Reading a Helical Minibinder Against a DUF1871 Domain-Containing Protein

The surface to be covered is a mixed one: acidic side chains on helices lie close to loops that offer small, greasy and polar residues. It belongs to a DUF1871 domain-containing protein from Eubacteriales, and the binder is a 94-residue helical minibinder. Structures and binding effects alike are computed here, and no experiment has yet tested them.

Target sequence: MDDRYFRIVDRCLLDWDVMQLFPGAPQDEYEAEAYAIAARLPDCRCESDVQQCLYEVFAAAFGELAPERDACKKTAERIWAEIKA

Starting binder sequence: SEEERRRVKFMQRVLRVLKRLLIQIAEKDPGAKKAAEILKTEEMHEAINSVESAEDFMRVLKKIIAVAKENGISEEKLEKPLAALRPMIDQFAQ

Computed backbone of the complex, before any changes:
Amino acid sequence: MDDRYFRIVDRCLLDWDVMQLFPGAPQDEYEAEAYAIAARLPDCRCESDVQQCLYEVFAAAFGELAPERDACKKTAERIWAEIKA
Amino acid sequence: SEEERRRVKFMQRVLRVLKRLLIQIAEKDPGAKKAAEILKTEEMHEAINSVESAEDFMRVLKKIIAVAKENGISEEKLEKPLAALRPMIDQFAQ
């Protein structure tokens, strides 16, 4: 596991808090999603690939409560920008 | 065990999502404002975060539902949030 990718993704998911679980949730709430996304990042070629990855990982985790693909766009842009920095 | 740790975290997640959904419903209804206030308390956060077993899960689940019903959220309004969480509940009940 690329530790830098995990740290970037985990921070971005916590800031996003798309399911609106904070402040009550623990700091490792989205840890499983962050690991899953970070594992796929080496195969991503653009922001749209990251967006699709976010969408698929959250759909698997939250089912019909998961965000729509368009709602993942800003966080995907942030993740991509931070990985490329 | 790591599998048990994941299962406990998932049980807590289901309760947090339910709580959030019920708070959203309560905030749109002046008659349910008390339910939102109770669901937002530190006591409620701690109850959820203390779940470590299926027995704990059911006890806290029932508490959340009771708070909702007793403080102005109708049974009709509870149906949709509970139905939405059913697949998540089924995932960890294995």

On the target, the acidic part includes Asp28, Glu29, Glu31 and Glu33. Nearby are Gln20, Gly24, Ala25 and Pro26 in loops, Phe62 on a helix, and Leu65 in a loop. The binder meets them mainly with helix 1, where Arg5, Lys9, Arg13 and Arg16 form salt bridges with the acids. Helix 3 reaches Gly24, and helix 5 covers Phe62 and Leu65. Each variant below is compared with the parent sequence, the best design so far. Its mutations are kept only if it is predicted to surpass that parent.

What should we expect when p.Arg20Glu on helix 1 is paired with p.Leu85Gln on helix 5? The variant is far inferior by the score. In the parent sequence, Arg20 hydrogen-bonds to the backbone of target Gln20 and lies against that residue, while Leu85 covers target Leu65. With both mutations, the model finds no reliable placement for the binder. One plausible reason is that Glu20 adds negative charge facing an already acidic target.

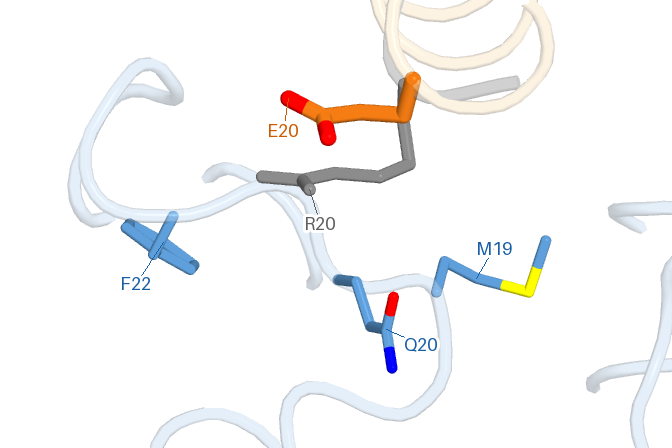
Close-up of p.Arg20Glu near target Met19, Gln20 and Phe22, with the old side chain gray, the new one orange and the target blue. In every panel, a dashed line is a polar contact in that particular model; the text goes by what most predictions agree on, which may be fewer bonds.

How does the binder respond to p.Arg5Gln and p.Arg13Tyr on helix 1, together with p.Ala83Thr on helix 5? This combination is expected to hurt binding badly. Arg5 pairs with target Asp28. Arg13 does more: it forms salt bridges with Glu29 and Glu33, hydrogen-bonds to the backbone of Glu29, and covers Phe62. Ala83 has no steady contact. The variant's pose is not trustworthy, perhaps because two positive charges are gone.

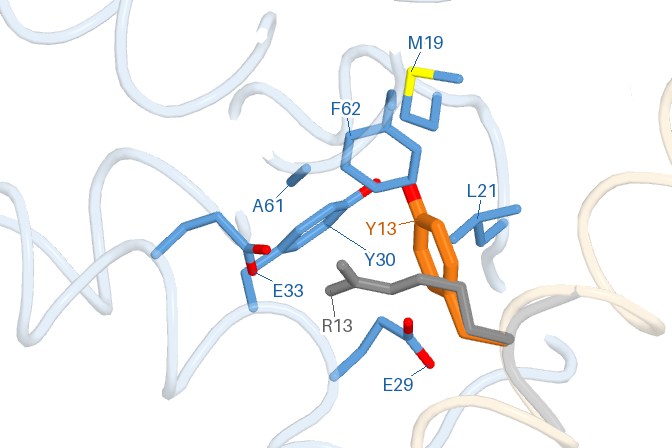
Close-up of p.Arg13Tyr, laid onto the earlier design's pose, near target Glu29, Glu33 and Phe62.

Does helix 1 accept p.Lys9Arg along with p.Arg16Leu? Predicted affinity is much lower. Lys9 forms a salt bridge with target Asp28; Arg16 forms one with Glu29 while resting on Ala25 and Pro26. No dependable interface is modelled for the variant. Arginine keeps the charge at position 9, so the likelier problem is Leu16, which is greasy but cannot pair with an acid.

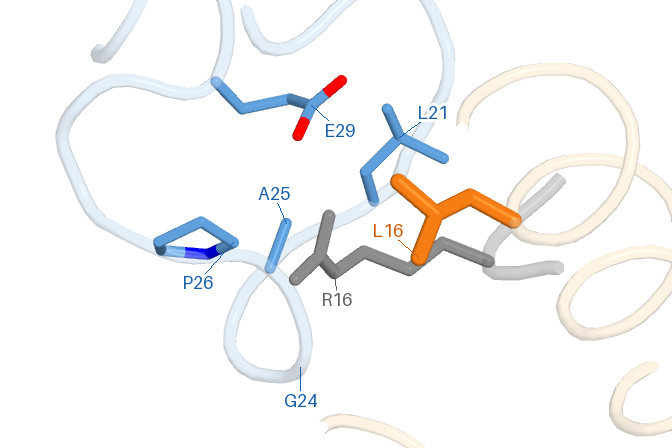
Close-up of p.Arg16Leu near target Ala25, Pro26 and Glu29.

What if p.Arg13Leu on helix 1 is joined by p.Asn49Asp on helix 3? The predicted effect is strongly negative. Arg13 has its acidic partners Glu29 and Glu33 to lose, and Asn49 its hydrogen bond to the backbone of target Gly24. The prediction gives no clear docking for the pair. Leucine could still suit Phe62, but it has no charge to offer the two glutamates, which may be why the variant fails.

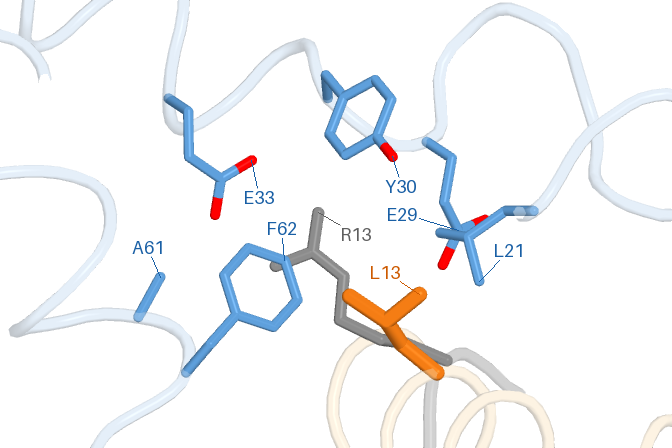
Close-up of p.Arg13Leu near target Glu29, Glu33 and Phe62.

Suppose p.Arg16Tyr on helix 1 is combined with p.Ala83Pro and p.Gln91Lys on helix 5. Is that a gain or a loss? By the score, the variant is inferior by a wide margin. Arg16 holds Glu29 and covers Ala25 and Pro26, whereas Ala83 and Gln91 have no steady target contact in the parent sequence. The new interface cannot be read with confidence. Proline tends to disturb a helix, so part of the damage may lie within the binder itself.

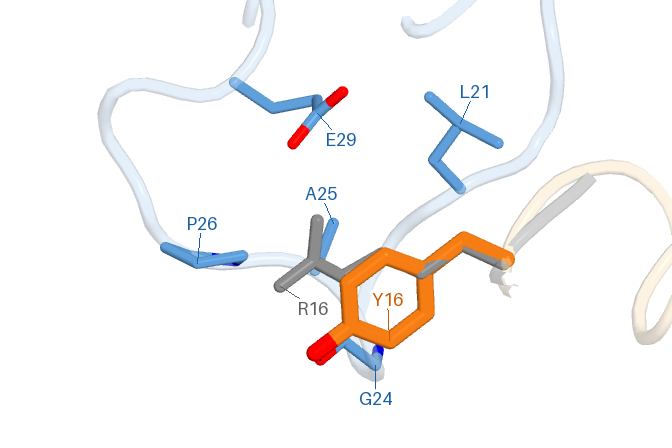
Close-up of p.Arg16Tyr near target Ala25, Pro26 and Glu29.

Can helix 1 carry p.Arg16Tyr and p.Arg20Met while helix 5 carries p.Gln91Leu? The combination is expected to hurt, and by a large amount. Arg16 provides the salt bridge with target Glu29, and Arg20 the hydrogen bond to the backbone of Gln20; Gln91 has no steady contact. None of the replacements is placed reliably. A fair inference is that uncharged Tyr16 cannot stand in for arginine beside Glu29.

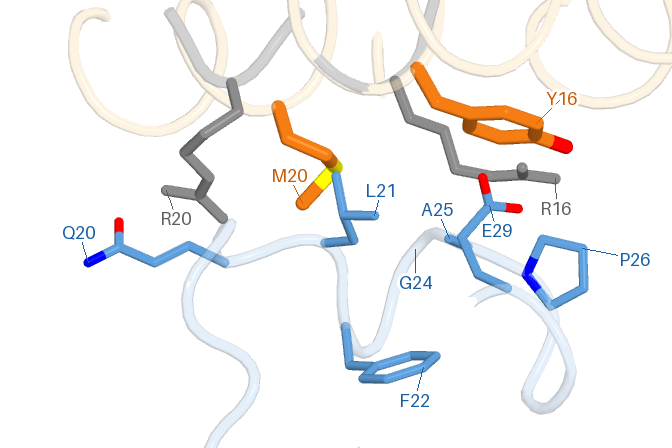
Close-up of p.Arg16Tyr and p.Arg20Met near target Gln20, Pro26 and Glu29.

What do p.Arg5Asn on helix 1 and p.Leu85Phe on helix 5 do together? Predicted affinity falls steeply. This time the contacts can be read. Asn5 loses the salt bridge with target Asp28, as expected of a neutral side chain, while Phe85 still covers Leu65. Binder Val17 gains a contact with target Leu21, and Ala84 loses its contact with Leu65. These shifts look modest beside so large a drop and may not fully explain it.

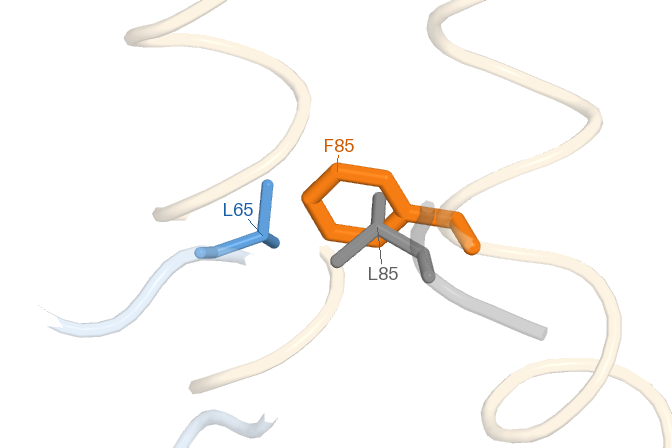
Close-up of p.Leu85Phe near target Leu65.

How does the parent sequence compare with a variant carrying p.Arg13Met, p.Arg16Tyr and p.Arg20Val, all on helix 1? The variant is far inferior by the score. Arg13 and Arg16 both pair with target Glu29, Arg13 also pairs with Glu33, and Arg20 bonds to the backbone of Gln20. No credible pose remains. The acids probably miss the positive charge, since all three new side chains are neutral.

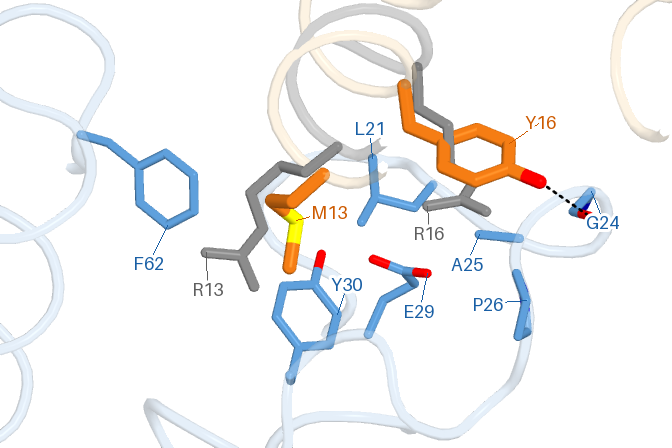
Close-up of p.Arg13Met and p.Arg16Tyr near target Ala25, Glu29 and Phe62.

What follows from p.His45Asn on helix 3 with p.Lys77Glu and p.Ala93Arg on helix 5? This variant is expected to help, and all three mutations pass into the new parent sequence. Asn45 rests on target Gly24 just as His45 did, and positions 77 and 93 have no steady target contact before or after. The listed contacts therefore do not explain the gain, nor do they show which mutation deserves credit.

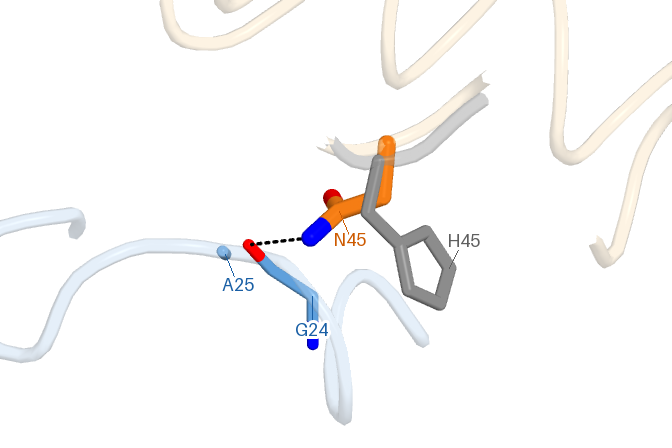
Close-up of p.His45Asn near target Gly24 and Ala25.

With that parent, what is the effect of p.Arg13Asp on helix 1, p.Asn49Ile on helix 3 and p.Ala84Glu on helix 5? It is strongly negative in the prediction. Arg13 keeps its salt bridges with target Glu29 and Glu33, Asn49 now only grazes Gly24, and Ala84 lies on Glu64 and Leu65. The variant has no dependable pose. Asp13 would set one negative charge against others, a likely source of repulsion.

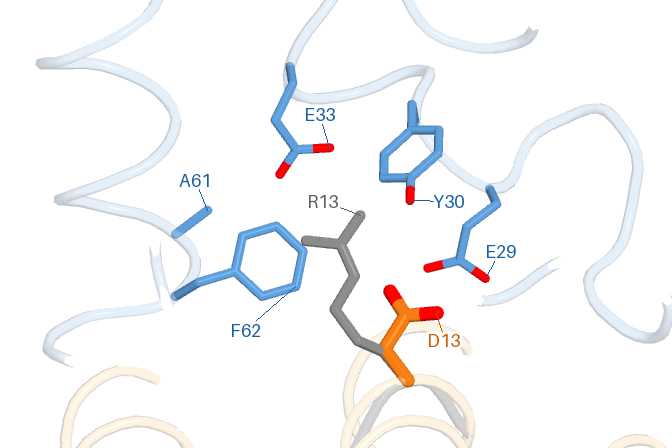
Close-up of p.Arg13Asp, laid onto the earlier design's pose, near target Glu29, Glu33 and Phe62.

Would p.Arg13Glu and p.Gln24Arg on helix 1, plus p.Leu85Ile on helix 5, do any better than the parent sequence? No: predicted affinity is much lower. Arg13 is the main contact with target Glu29 and Glu33, Gln24 touches Gln20 only lightly, and Leu85 covers Leu65. The model does not settle on an interface. Glu13 probably repels the target's glutamates, and the positive charge added at position 24 does not rescue the variant.

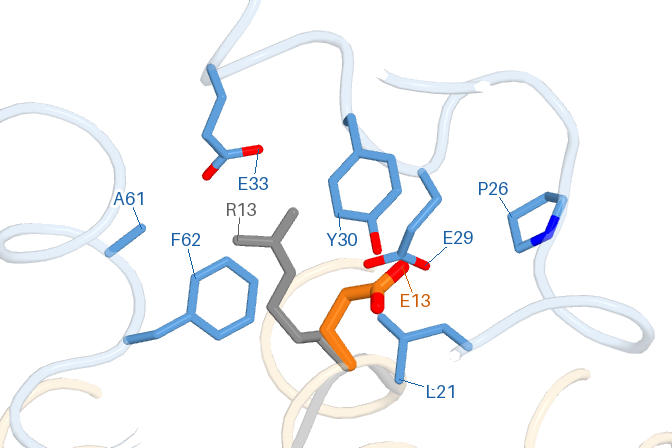
Close-up of p.Arg13Glu, laid onto the earlier design's pose, near target Glu29, Glu33 and Phe62.

What changes when p.Arg20Ala on helix 1 is made with p.Glu46Arg on helix 3? The predicted effect is positive, so Ala20 and Arg46 join the parent sequence. Yet the contacts thin out. Ala20 only brushes target Met19, Gln20 and Leu21, losing arginine's hydrogen bond, and Arg5 gives up a salt bridge with Glu31. Arg46 has no steady target contact. The gain is thus unexplained by the interface, and the two mutations cannot be separated.

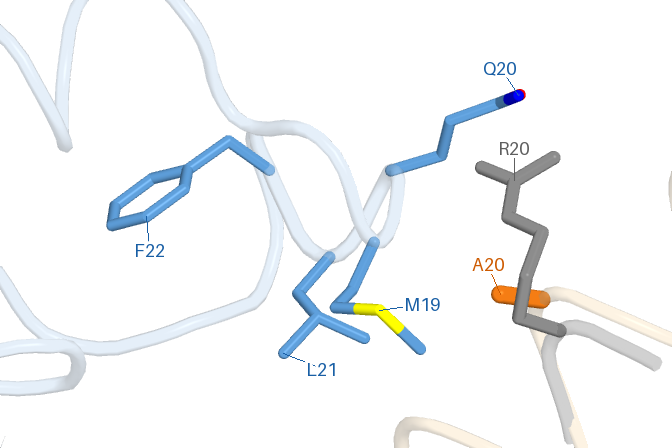
Close-up of p.Arg20Ala near target Met19, Gln20 and Leu21.

Can smaller or greasier residues serve at p.Arg13Ala, p.Gln24Val and p.Asn49Thr, the first two on helix 1 and the third on helix 3? The variant is expected to hurt severely. Arg13 supplies salt bridges to target Glu29 and Glu33, while Gln24 and Asn49 make only light contact with Gln20 and Gly24. The modelled pose is unreliable. Alanine is both short and uncharged, so it probably leaves the acids unanswered.

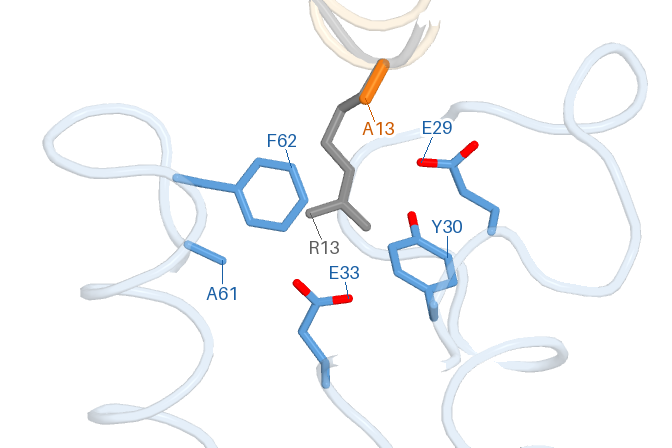
Close-up of p.Arg13Ala, laid onto the earlier design's pose, near target Glu29, Glu33 and Phe62.

What about p.Arg5Phe and p.Arg13Met on helix 1 with p.Ala84Gln on helix 5? By the score, this variant is greatly inferior. Arg5 by now only skims target Glu31, but Arg13 still pairs with Glu29 and Glu33, and Ala84 sits on Glu64 and Leu65. The binder cannot be placed with confidence. Methionine may suit Phe62, yet it lacks the charge that the glutamates appear to need.

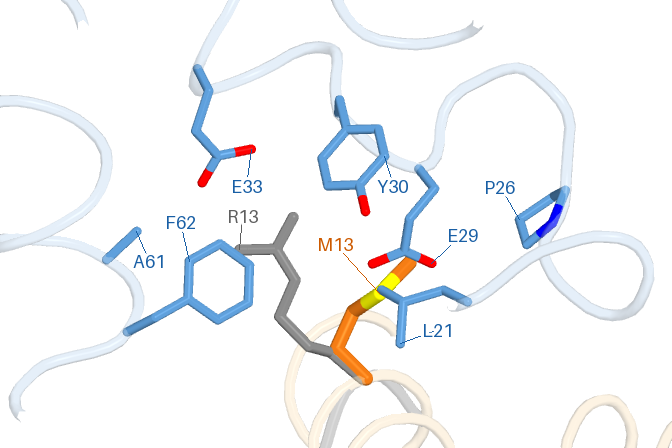
Close-up of p.Arg13Met, laid onto the earlier design's pose, near target Glu29, Glu33 and Phe62.

How well does the interface take p.Leu21Met on helix 1 and p.Ala84Arg on helix 5? Predicted affinity drops sharply. Both parent residues cover target Leu65, and Ala84 also touches Glu64. The variant yields no convincing interface. Met21 remains greasy, so the suspicion falls on Arg84, whose bulk may not fit where alanine lies close to the target, even with an acid nearby.

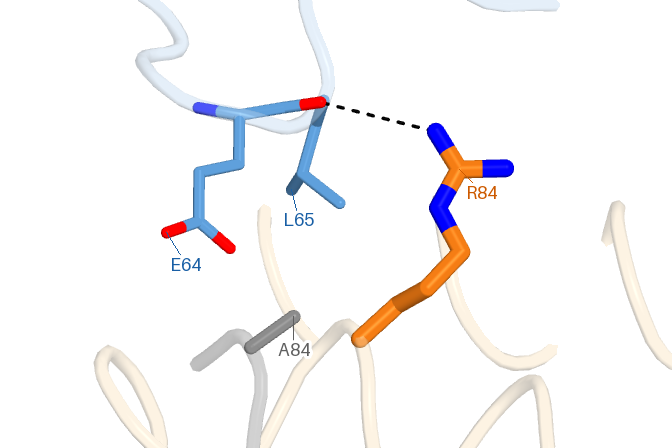
Close-up of p.Ala84Arg near target Glu64 and Leu65.

What is the result of p.Arg16Ala and p.Leu21Phe on helix 1 with p.Asn45Asp on helix 3? It is heavily negative in the prediction. Arg16 pairs with target Glu29 and covers Ala25 and Pro26, Leu21 covers Leu65, and Asn45 rests on Gly24. No firm pose survives the three mutations. Losing the charge of Arg16 is a reasonable explanation, though not one this combination can prove.

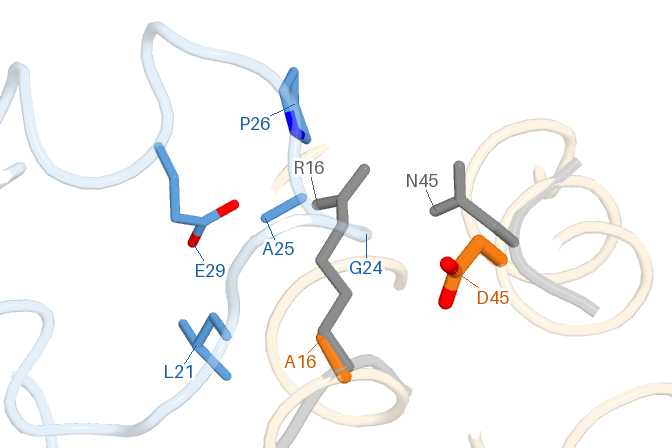
Close-up of p.Arg16Ala and p.Asn45Asp near target Gly24, Pro26 and Glu29.

Does the parent sequence tolerate p.Val17Arg on helix 1, p.Asn45Glu on helix 3 and p.Ala66Arg on helix 4? The variant is expected to hurt by a large amount. Val17 lies on target Phe62 and Asn45 on Gly24, while Ala66 has no steady contact. The variant's interface is left unresolved. Arg17 would bring a charged side chain to a greasy contact, which may be costly.

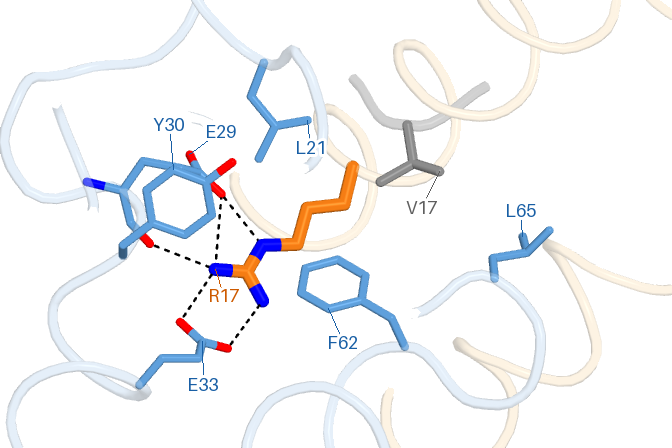
Close-up of p.Val17Arg near target Leu21, Phe62 and Leu65.

What if helix 1 takes p.Lys9Arg, p.Arg13Thr and p.Arg16Asn at once? The variant is inferior by the score, and very much so. Lys9 pairs with target Asp28, Arg13 with Glu29 and Glu33, and Arg16 with Glu29. No trustworthy arrangement replaces them. Threonine and asparagine are polar but neutral, which suggests that polarity alone does not replace charge here.

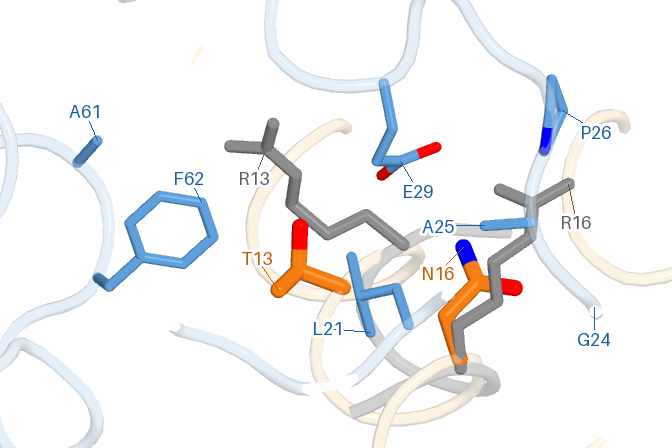
Close-up of p.Arg13Thr and p.Arg16Asn near target Pro26, Glu29 and Phe62.

And how does p.Ala20Arg on helix 1 fare with p.Leu78Ile and p.Pro81Ala on helix 5? Predicted affinity is higher, and all three mutations are kept. Arg20 regains its hydrogen bond to the backbone of target Gln20 and its contact with that residue. Elsewhere, Asn49 bonds to the backbone of Gly24, Met88 covers Phe62 and Gln91 reaches Ala60, while Leu85 lets go of Leu65. Positions 78 and 81 have no steady contact. The richer interface fits the gain, but the mutations arrive together and cannot be ranked.

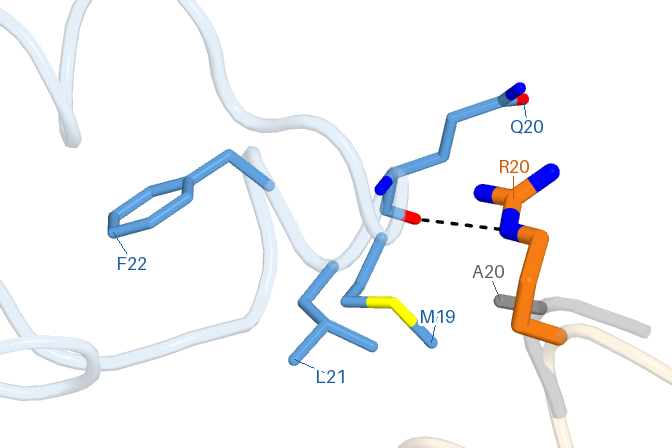
Close-up of p.Ala20Arg near target Met19, Gln20 and Leu21.

This variant is the best design overall, with a predicted affinity far higher than the start. It differs from the start by p.His45Asn, p.Glu46Arg, p.Lys77Glu, p.Leu78Ile, p.Pro81Ala and p.Ala93Arg; position 20 is arginine again.

Final binder sequence: SEEERRRVKFMQRVLRVLKRLLIQIAEKDPGAKKAAEILKTEEMNRAINSVESAEDFMRVLKKIIAVAKENGISEEEIEKALAALRPMIDQFRQ

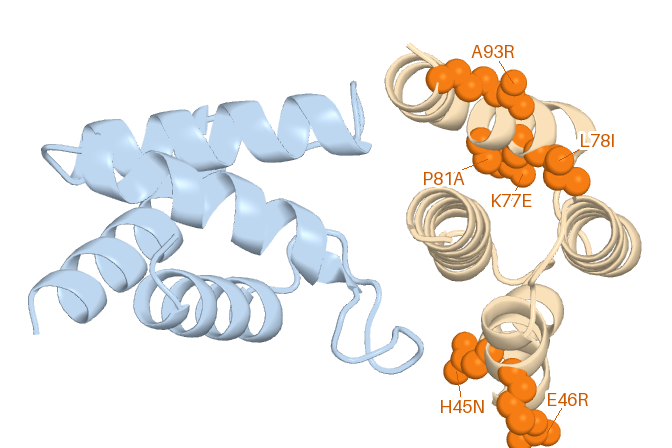
The whole final complex, with the target pale blue, the binder pale orange and the side chains that differ from the start as orange spheres.

What does this target want from a binder? The predictions favor positive charge on helix 1 facing the acidic patch. Arg13 and Arg16 stand out: every replacement tried, whether greasy, polar, aromatic or, at position 13, acidic, appears in a much weaker variant. None was tested alone, so the lesson is strong but not isolated. Lys9 pairs with Asp28 and Glu31 in the final model; arginine there was tried only alongside changes at Arg16, so its own effect is unknown.

Greasy side chains suit the neighboring surface: Val17 and Met88 on Phe62, and Leu21 on Leu65. A small residue at position 84 is the safer choice, since Glu, Gln and Arg there all came with large predicted losses, though always with other mutations. Asn49 offers a hydrogen bond to the backbone of Gly24, and Asn45 is preferable to an acid, with the same caution. Position 20 is more forgiving, as both alanine and arginine occur in improved designs. The predictions advise against removing or reversing the charge at positions 13 and 16. They also leave room for gains at positions without steady target contact, for reasons the contacts do not reveal.